# Reading a polar, charged protease surface with an antibody Fv

## The chemical problem

This site offers an antibody little grease and a great deal of polarity. Acidic, basic and amide side chains lie close together, with only a few nonpolar residues among them. A binder must pair the charges, satisfy the polar groups and still find something to pack against.

The target is the Peptidase S9, prolyl oligopeptidase active site region, from *Indibacter alkaliphilus*, possibly one domain of the full protein. Enzymes of this family cut peptides after proline.

Target sequence: MDKLYTLSDPQIAPDGKSILVVVAKPDTLTNKFKSSIHQVDIATQSSQQLTFDRVSVSSPKWSPSGTQMAFIAADAEKKSQIFVLTMAGGEAKQITNSPTGVLVFSWRPDGKMIAFSQFDEVANKKK

Starting antibody Fv, heavy and light chains: VH: EVQLVESGGGLIQPGGSLRLSCAASGLTIRHYNMHWVRQAPGKGLEWVSVLNTEGETNYADSVKGRFTISRNNSKNTLYLQMNSLRAEDTAIYYCARQNFDYLASWGQGTLVTVSS VL: DIQMTQSPSSVSASVGDRVTITCRASQGISAFLAWYQQKPGKAPQLLIYAADSLQSGVPPRFSGSGSGTDFTLTITSLQPEDFASYYCQQSYSGGPWTFGGGTKVEIK

Residues are numbered sequentially along each chain. All structures and all shifts in binding described here were computed, and no experiment has confirmed them.

In the starting model, heavy R30 formed a salt bridge with target D53, and light D52 formed one with target K17. Heavy F100, in CDR-H3, covered the target strand residues Q39 to D41 and S46 to Q48. The starting design served as the first reference.

## CDR-H1, CDR-H3 and CDR-L2

The first variant carried heavy G26N + H31Q, both in CDR-H1. It ranked far lower than the reference. Heavy H31 had packed on target F52 and hydrogen-bonded to target D53, while G26 only grazed target G90 and E91. With the mutations, the model no longer settled on a reliable placement. Glutamine is polar but lacks histidine's aromatic ring, which may have mattered beside F52, though G26N could equally be to blame. The reference was unchanged.

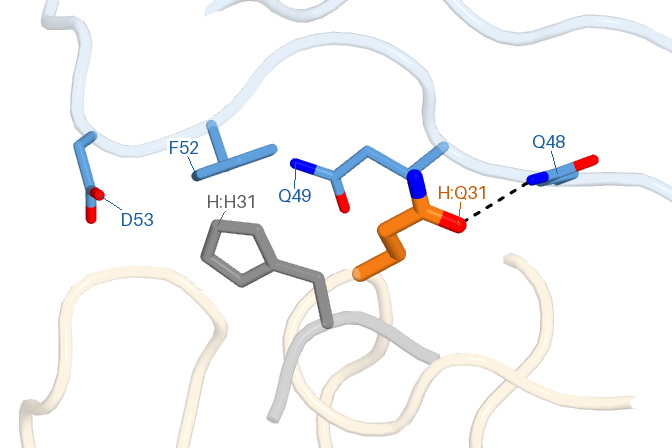
Heavy H31Q, with the old side chain in gray, the new one in orange and target residues Q48, Q49, F52 and D53 in blue. These views use one predicted model apiece and draw its polar contacts as dashes; a bond that most other predictions lack is treated as absent in the text.

The next variant paired heavy D101I with light S53D. It came out far behind in the prediction. Heavy D101 had hydrogen-bonded to target S46, and isoleucine cannot do so. Light S53 had made only slight contact with target K17, where an added acid might have looked attractive. No trustworthy placement emerged, so the contacts cannot apportion the loss, and neither mutation was kept.

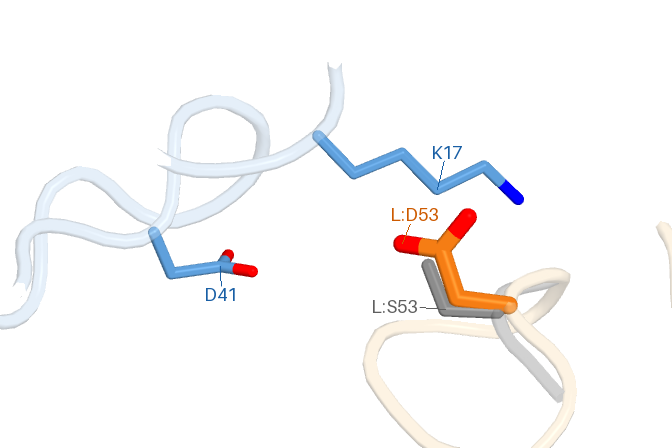
Light S53D laid onto the earlier design's pose, with target residues K17 and D41.

## CDR-H3, position 100

Another variant joined heavy F100W + D101Q. Predicted affinity decreased sharply. F100 had packed across target Q39 to D41 and S46 to Q48, with its backbone hydrogen-bonded to Q48. The altered loop could not be placed with confidence. Tryptophan's extra bulk may have been hard to accommodate, but D101 had changed too. The reference stood.

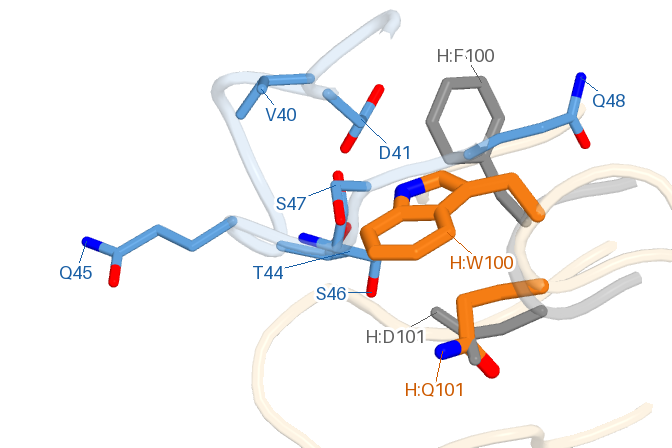
Heavy F100W + D101Q laid onto the earlier design's pose, with target residues V40, D41 and T44 to Q48.

Heavy N52D + F100L came next. This variant scored above the reference and replaced it. L100 gave up F100's contact with target V40 but kept the rest of its packing and the backbone hydrogen bond to Q48. Heavy Y32 now packed on Q48 and heavy D101 hydrogen-bonded to target T44, while heavy N99 lost its hydrogen bond to Q48. A smaller nonpolar side chain probably suited this surface. Position 52 touched nothing steadily before or after, yet the two mutations were not separated.

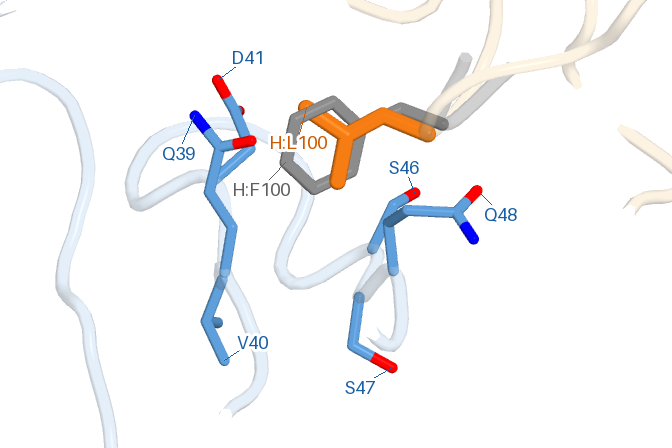
Heavy F100L, with target residues Q39, V40, D41 and S46 to Q48.

## The light-chain face and CDR-H1

With N52D and F100L carried forward, the following variant added light Y49R + S56T. It was expected to enhance affinity and became the reference. Framework Y49 had hardly met target D41, whereas R49 formed a salt bridge with it, a natural match of opposite charges. In CDR-L2, T56 packed on target T67, which S56 had only brushed. The gain belongs to the pair.

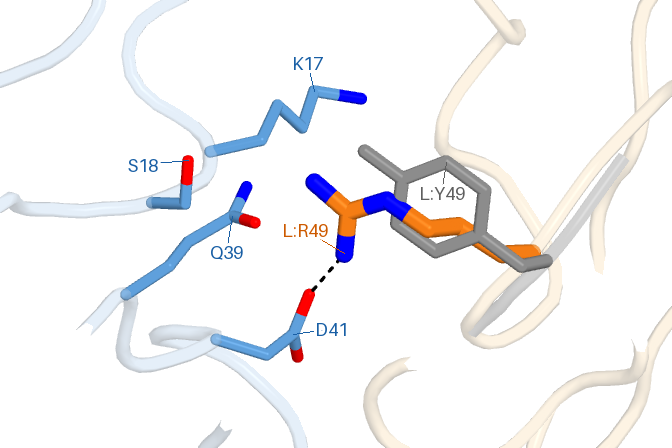
Light Y49R, with target residues K17, S18, Q39 and D41.

Heavy H31M was then tested alone. It ranked far below the reference. Both histidine and methionine packed on target F52, but the whole pose moved, and the contacts of heavy Y32 with target Q48 and light D52 with target K17 disappeared. Methionine, like the earlier glutamine, has no aromatic ring, a plausible reason for the loss. H31 stayed.

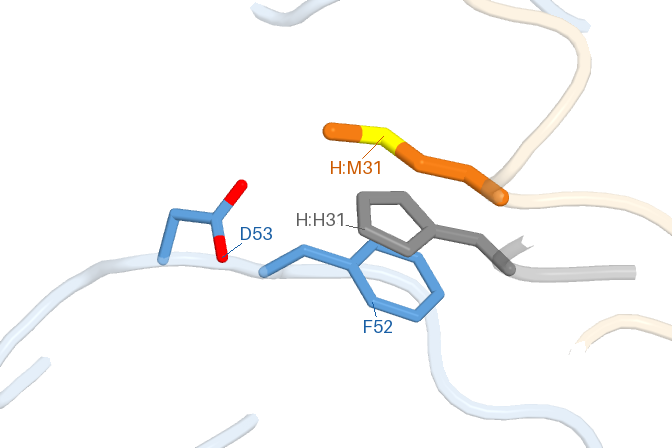
Heavy H31M, with target residues F52 and D53.

## CDR-H3, positions 100 and 101

The next variant combined heavy L100N with light A50H. It fell far behind in the prediction. L100's packing on target Q39, D41 and S46 to Q48 gave way to hydrogen bonds with S46 and Q48. Light H50 gained packing and a hydrogen bond at target D41, but light R49 lost its salt bridge there and heavy D101 lost its hydrogen bonds to target T44 and S46. Polar asparagine probably could not replace leucine's nonpolar packing, though A50H may have contributed. The reference held.

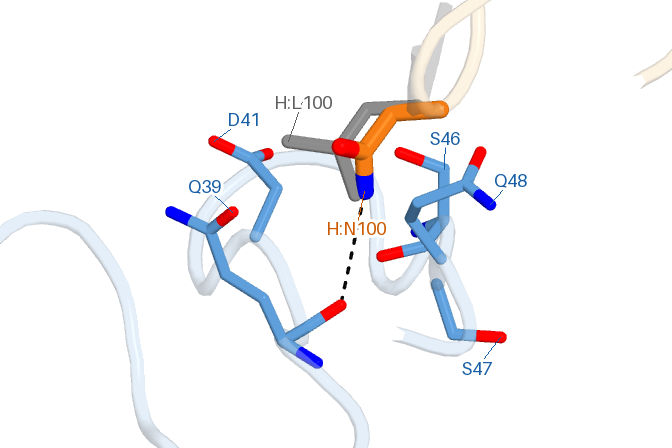
Heavy L100N, with target residues Q39, D41 and S46 to Q48.

Heavy L100Y + D101S followed. Affinity was expected to fall steeply. Y100 packed broadly and even added a hydrogen bond to target Q39, so its own contacts do not explain the result. S101, however, made no steady contact where D101 had hydrogen-bonded to target T44 and S46. Packing by heavy Y32 and light T56 was lost as well. Serine's shorter side chain may have been part of the problem. Neither mutation was adopted.

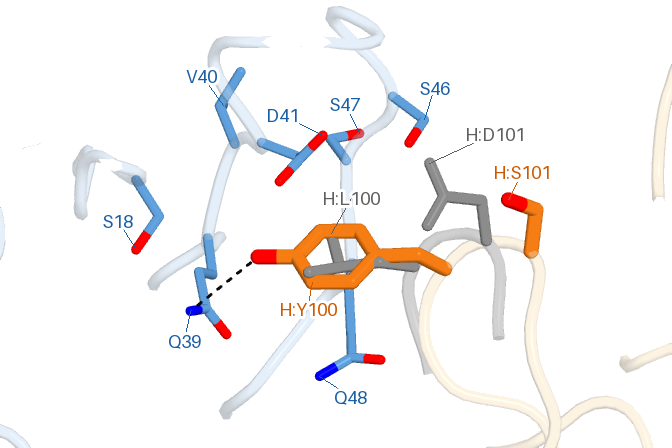
Heavy L100Y + D101S, with target residues S18, Q39 to D41 and S46 to Q48.

Heavy D101G changed that position alone. It scored below the reference, by a clear but less severe margin. Glycine has no side chain to replace the aspartate's hydrogen bonds to target T44 and S46, which likely outweighed any relief from having D101 near the like-charged target D41. D101 was retained.

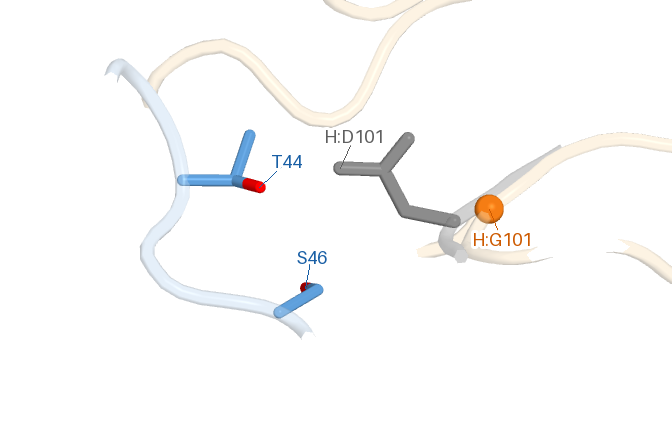
Heavy D101G, with target residues T44 and S46.

## Charged and central contacts

The next variant brought together heavy R30N + light R49N. It ranked much lower. R30's salt bridge with target D53 vanished, and R49's salt bridge with target D41 was reduced to a hydrogen bond. A new backbone contact between heavy G26 and target G90 did not compensate. Removing two positive charges facing acids is the likely cause, though their shares are unknown. Both arginines remained.

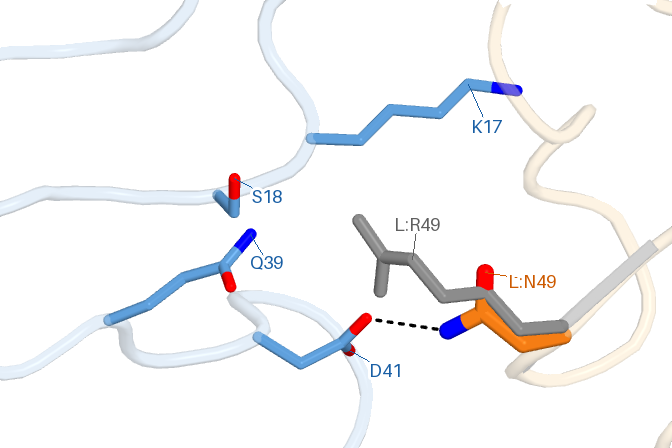
Light R49N, with target residues K17, S18, Q39 and D41.

Heavy N99F was a single mutation in CDR-H3. Predicted affinity increased, and F99 joined the reference. N99 had made only slight contact with target Q39, Q48 and M87. F99 packed on Q39, Q48, L50 and A88, and light R49 also gained a hydrogen bond to target S18. A large nonpolar ring probably exploited the scarce grease here better than an amide.

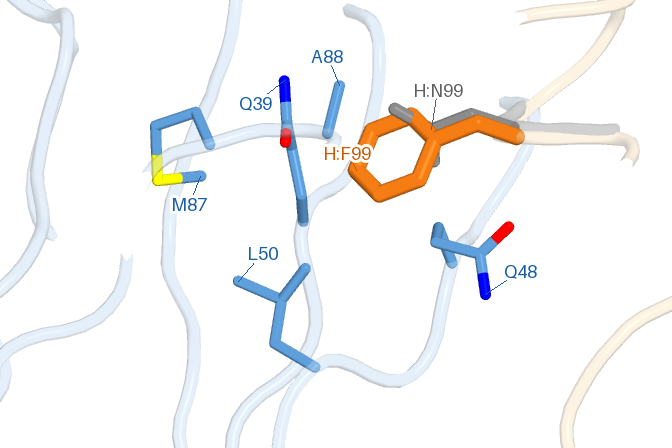
Heavy N99F, with target residues Q39, Q48, L50, M87 and A88.

Heavy D101R reversed the charge at position 101. It ranked level with the reference, which was kept. R101 still packed on target S46 but lost the aspartate's hydrogen bonds to T44 and S46. Replacing a negative charge near target D41 with a positive one may have offset that loss.

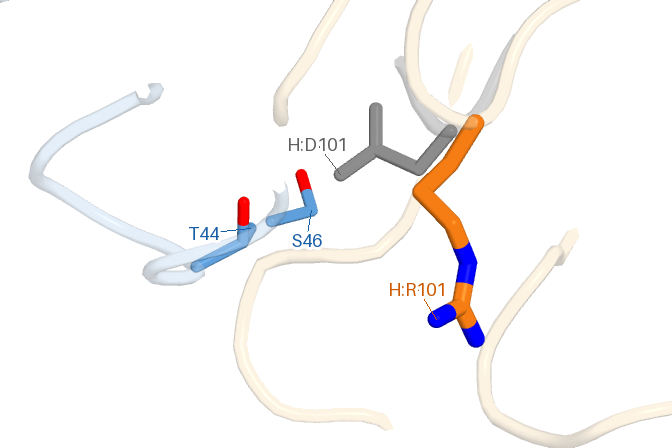
Heavy D101R, with target residues T44 and S46.

## Light position 49, heavy position 97 and CDR-L1

Light R49S + S53Y came next. The variant came out behind in the prediction. S49 lost both the salt bridge with target D41 and the hydrogen bond to target S18. Y53 gained contacts with target D15 and K17, while light D52's backbone hydrogen bond to K17 was lost. Uncharged serine could not replace arginine's charge pairing, a likely but unisolated cause. The reference kept R49 and S53.

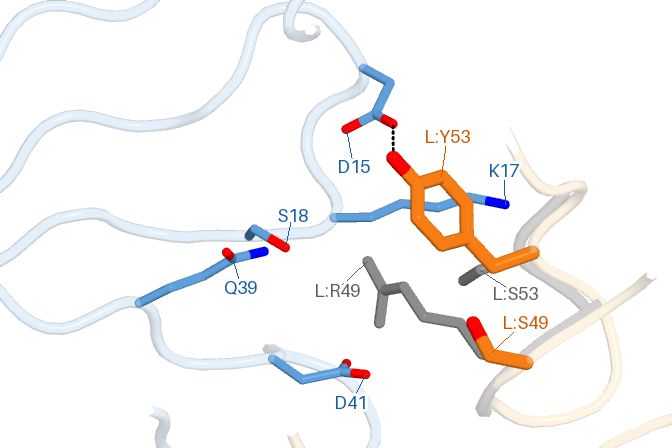
Light R49S + S53Y, with target residues D15, K17, S18, Q39 and D41.

The following variant combined heavy R97V with light R49Y. It showed no meaningful difference from the reference, which stayed in place. V97 lost R97's hydrogen bond to the backbone of target A88, and Y49 retained only faint contact with target S18 and D41. New contacts, including heavy F99 on target G89 and a heavy T28 backbone hydrogen bond to target E91, may have balanced these losses.

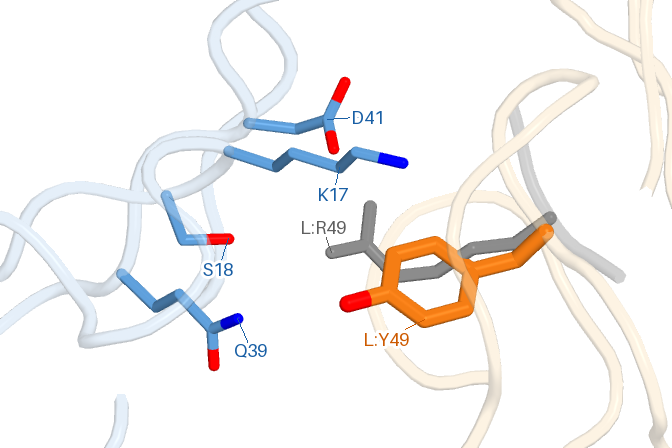
Light R49Y, with target residues K17, S18, Q39 and D41.

Light F32R altered CDR-L1 alone. It ranked higher than the reference and replaced it. R32 kept F32's packing on target T44 and added a hydrogen bond to that residue's backbone. Light S53 also gained a hydrogen bond to target K17, although heavy D101 lost one to S46 and light D52 lost its backbone bond to K17. Arginine's polar, charged end probably suited this polar spot better than a plain ring.

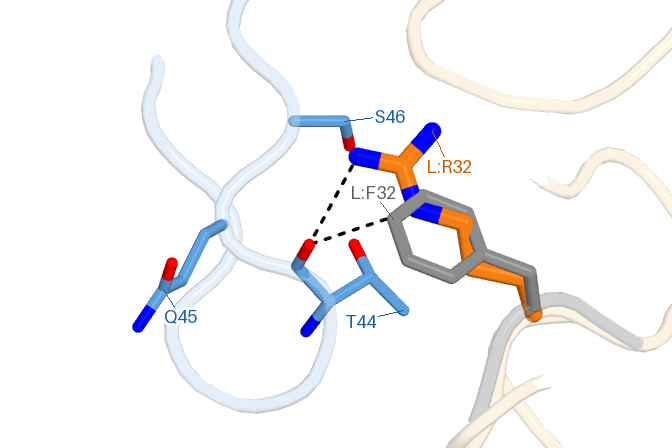
Light F32R, with target residues T44, Q45 and S46.

This last variant was the best overall, and was predicted to bind far better than the starting design. It combined heavy N52D, F100L and N99F with light F32R, Y49R and S56T.

Final design, heavy and light chains: VH: EVQLVESGGGLIQPGGSLRLSCAASGLTIRHYNMHWVRQAPGKGLEWVSVLDTEGETNYADSVKGRFTISRNNSKNTLYLQMNSLRAEDTAIYYCARQFLDYLASWGQGTLVTVSS VL: DIQMTQSPSSVSASVGDRVTITCRASQGISARLAWYQQKPGKAPQLLIRAADSLQTGVPPRFSGSGSGTDFTLTITSLQPEDFASYYCQQSYSGGPWTFGGGTKVEIK

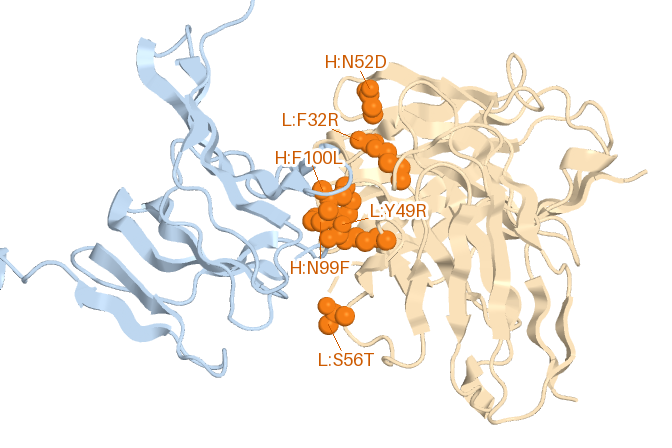
The whole final complex, with the target in pale blue, the binder in pale orange and the side chains that differ from the start as orange spheres.

## What this target wants from a binder

The predictions favor nonpolar packing at the center of CDR-H3. Heavy 99 gained from an aromatic ring. Heavy 100 appeared to want a compact nonpolar side chain: leucine did well, while tryptophan, asparagine and tyrosine all accompanied large losses, each alongside another mutation. Heavy 101 needed a side chain that engages the surface. Aspartate and arginine ranked level, and glycine was worse.

Around that center, polarity and charge matter. Histidine at heavy 31 is worth keeping, since methionine alone was costly. Arginine at light 32 helped by reaching target T44. Arginines at heavy 30 and light 49 match target D53 and D41, but losing them was never tested singly, and tyrosine at light 49 drew level when paired with R97V. Light 49 is therefore useful rather than proven essential.

The main things to avoid are stripping away contacts at heavy 101, placing a polar amide at heavy 100, and assuming that a new contact must help. Several variants gained hydrogen bonds or packing and were still predicted to bind less well.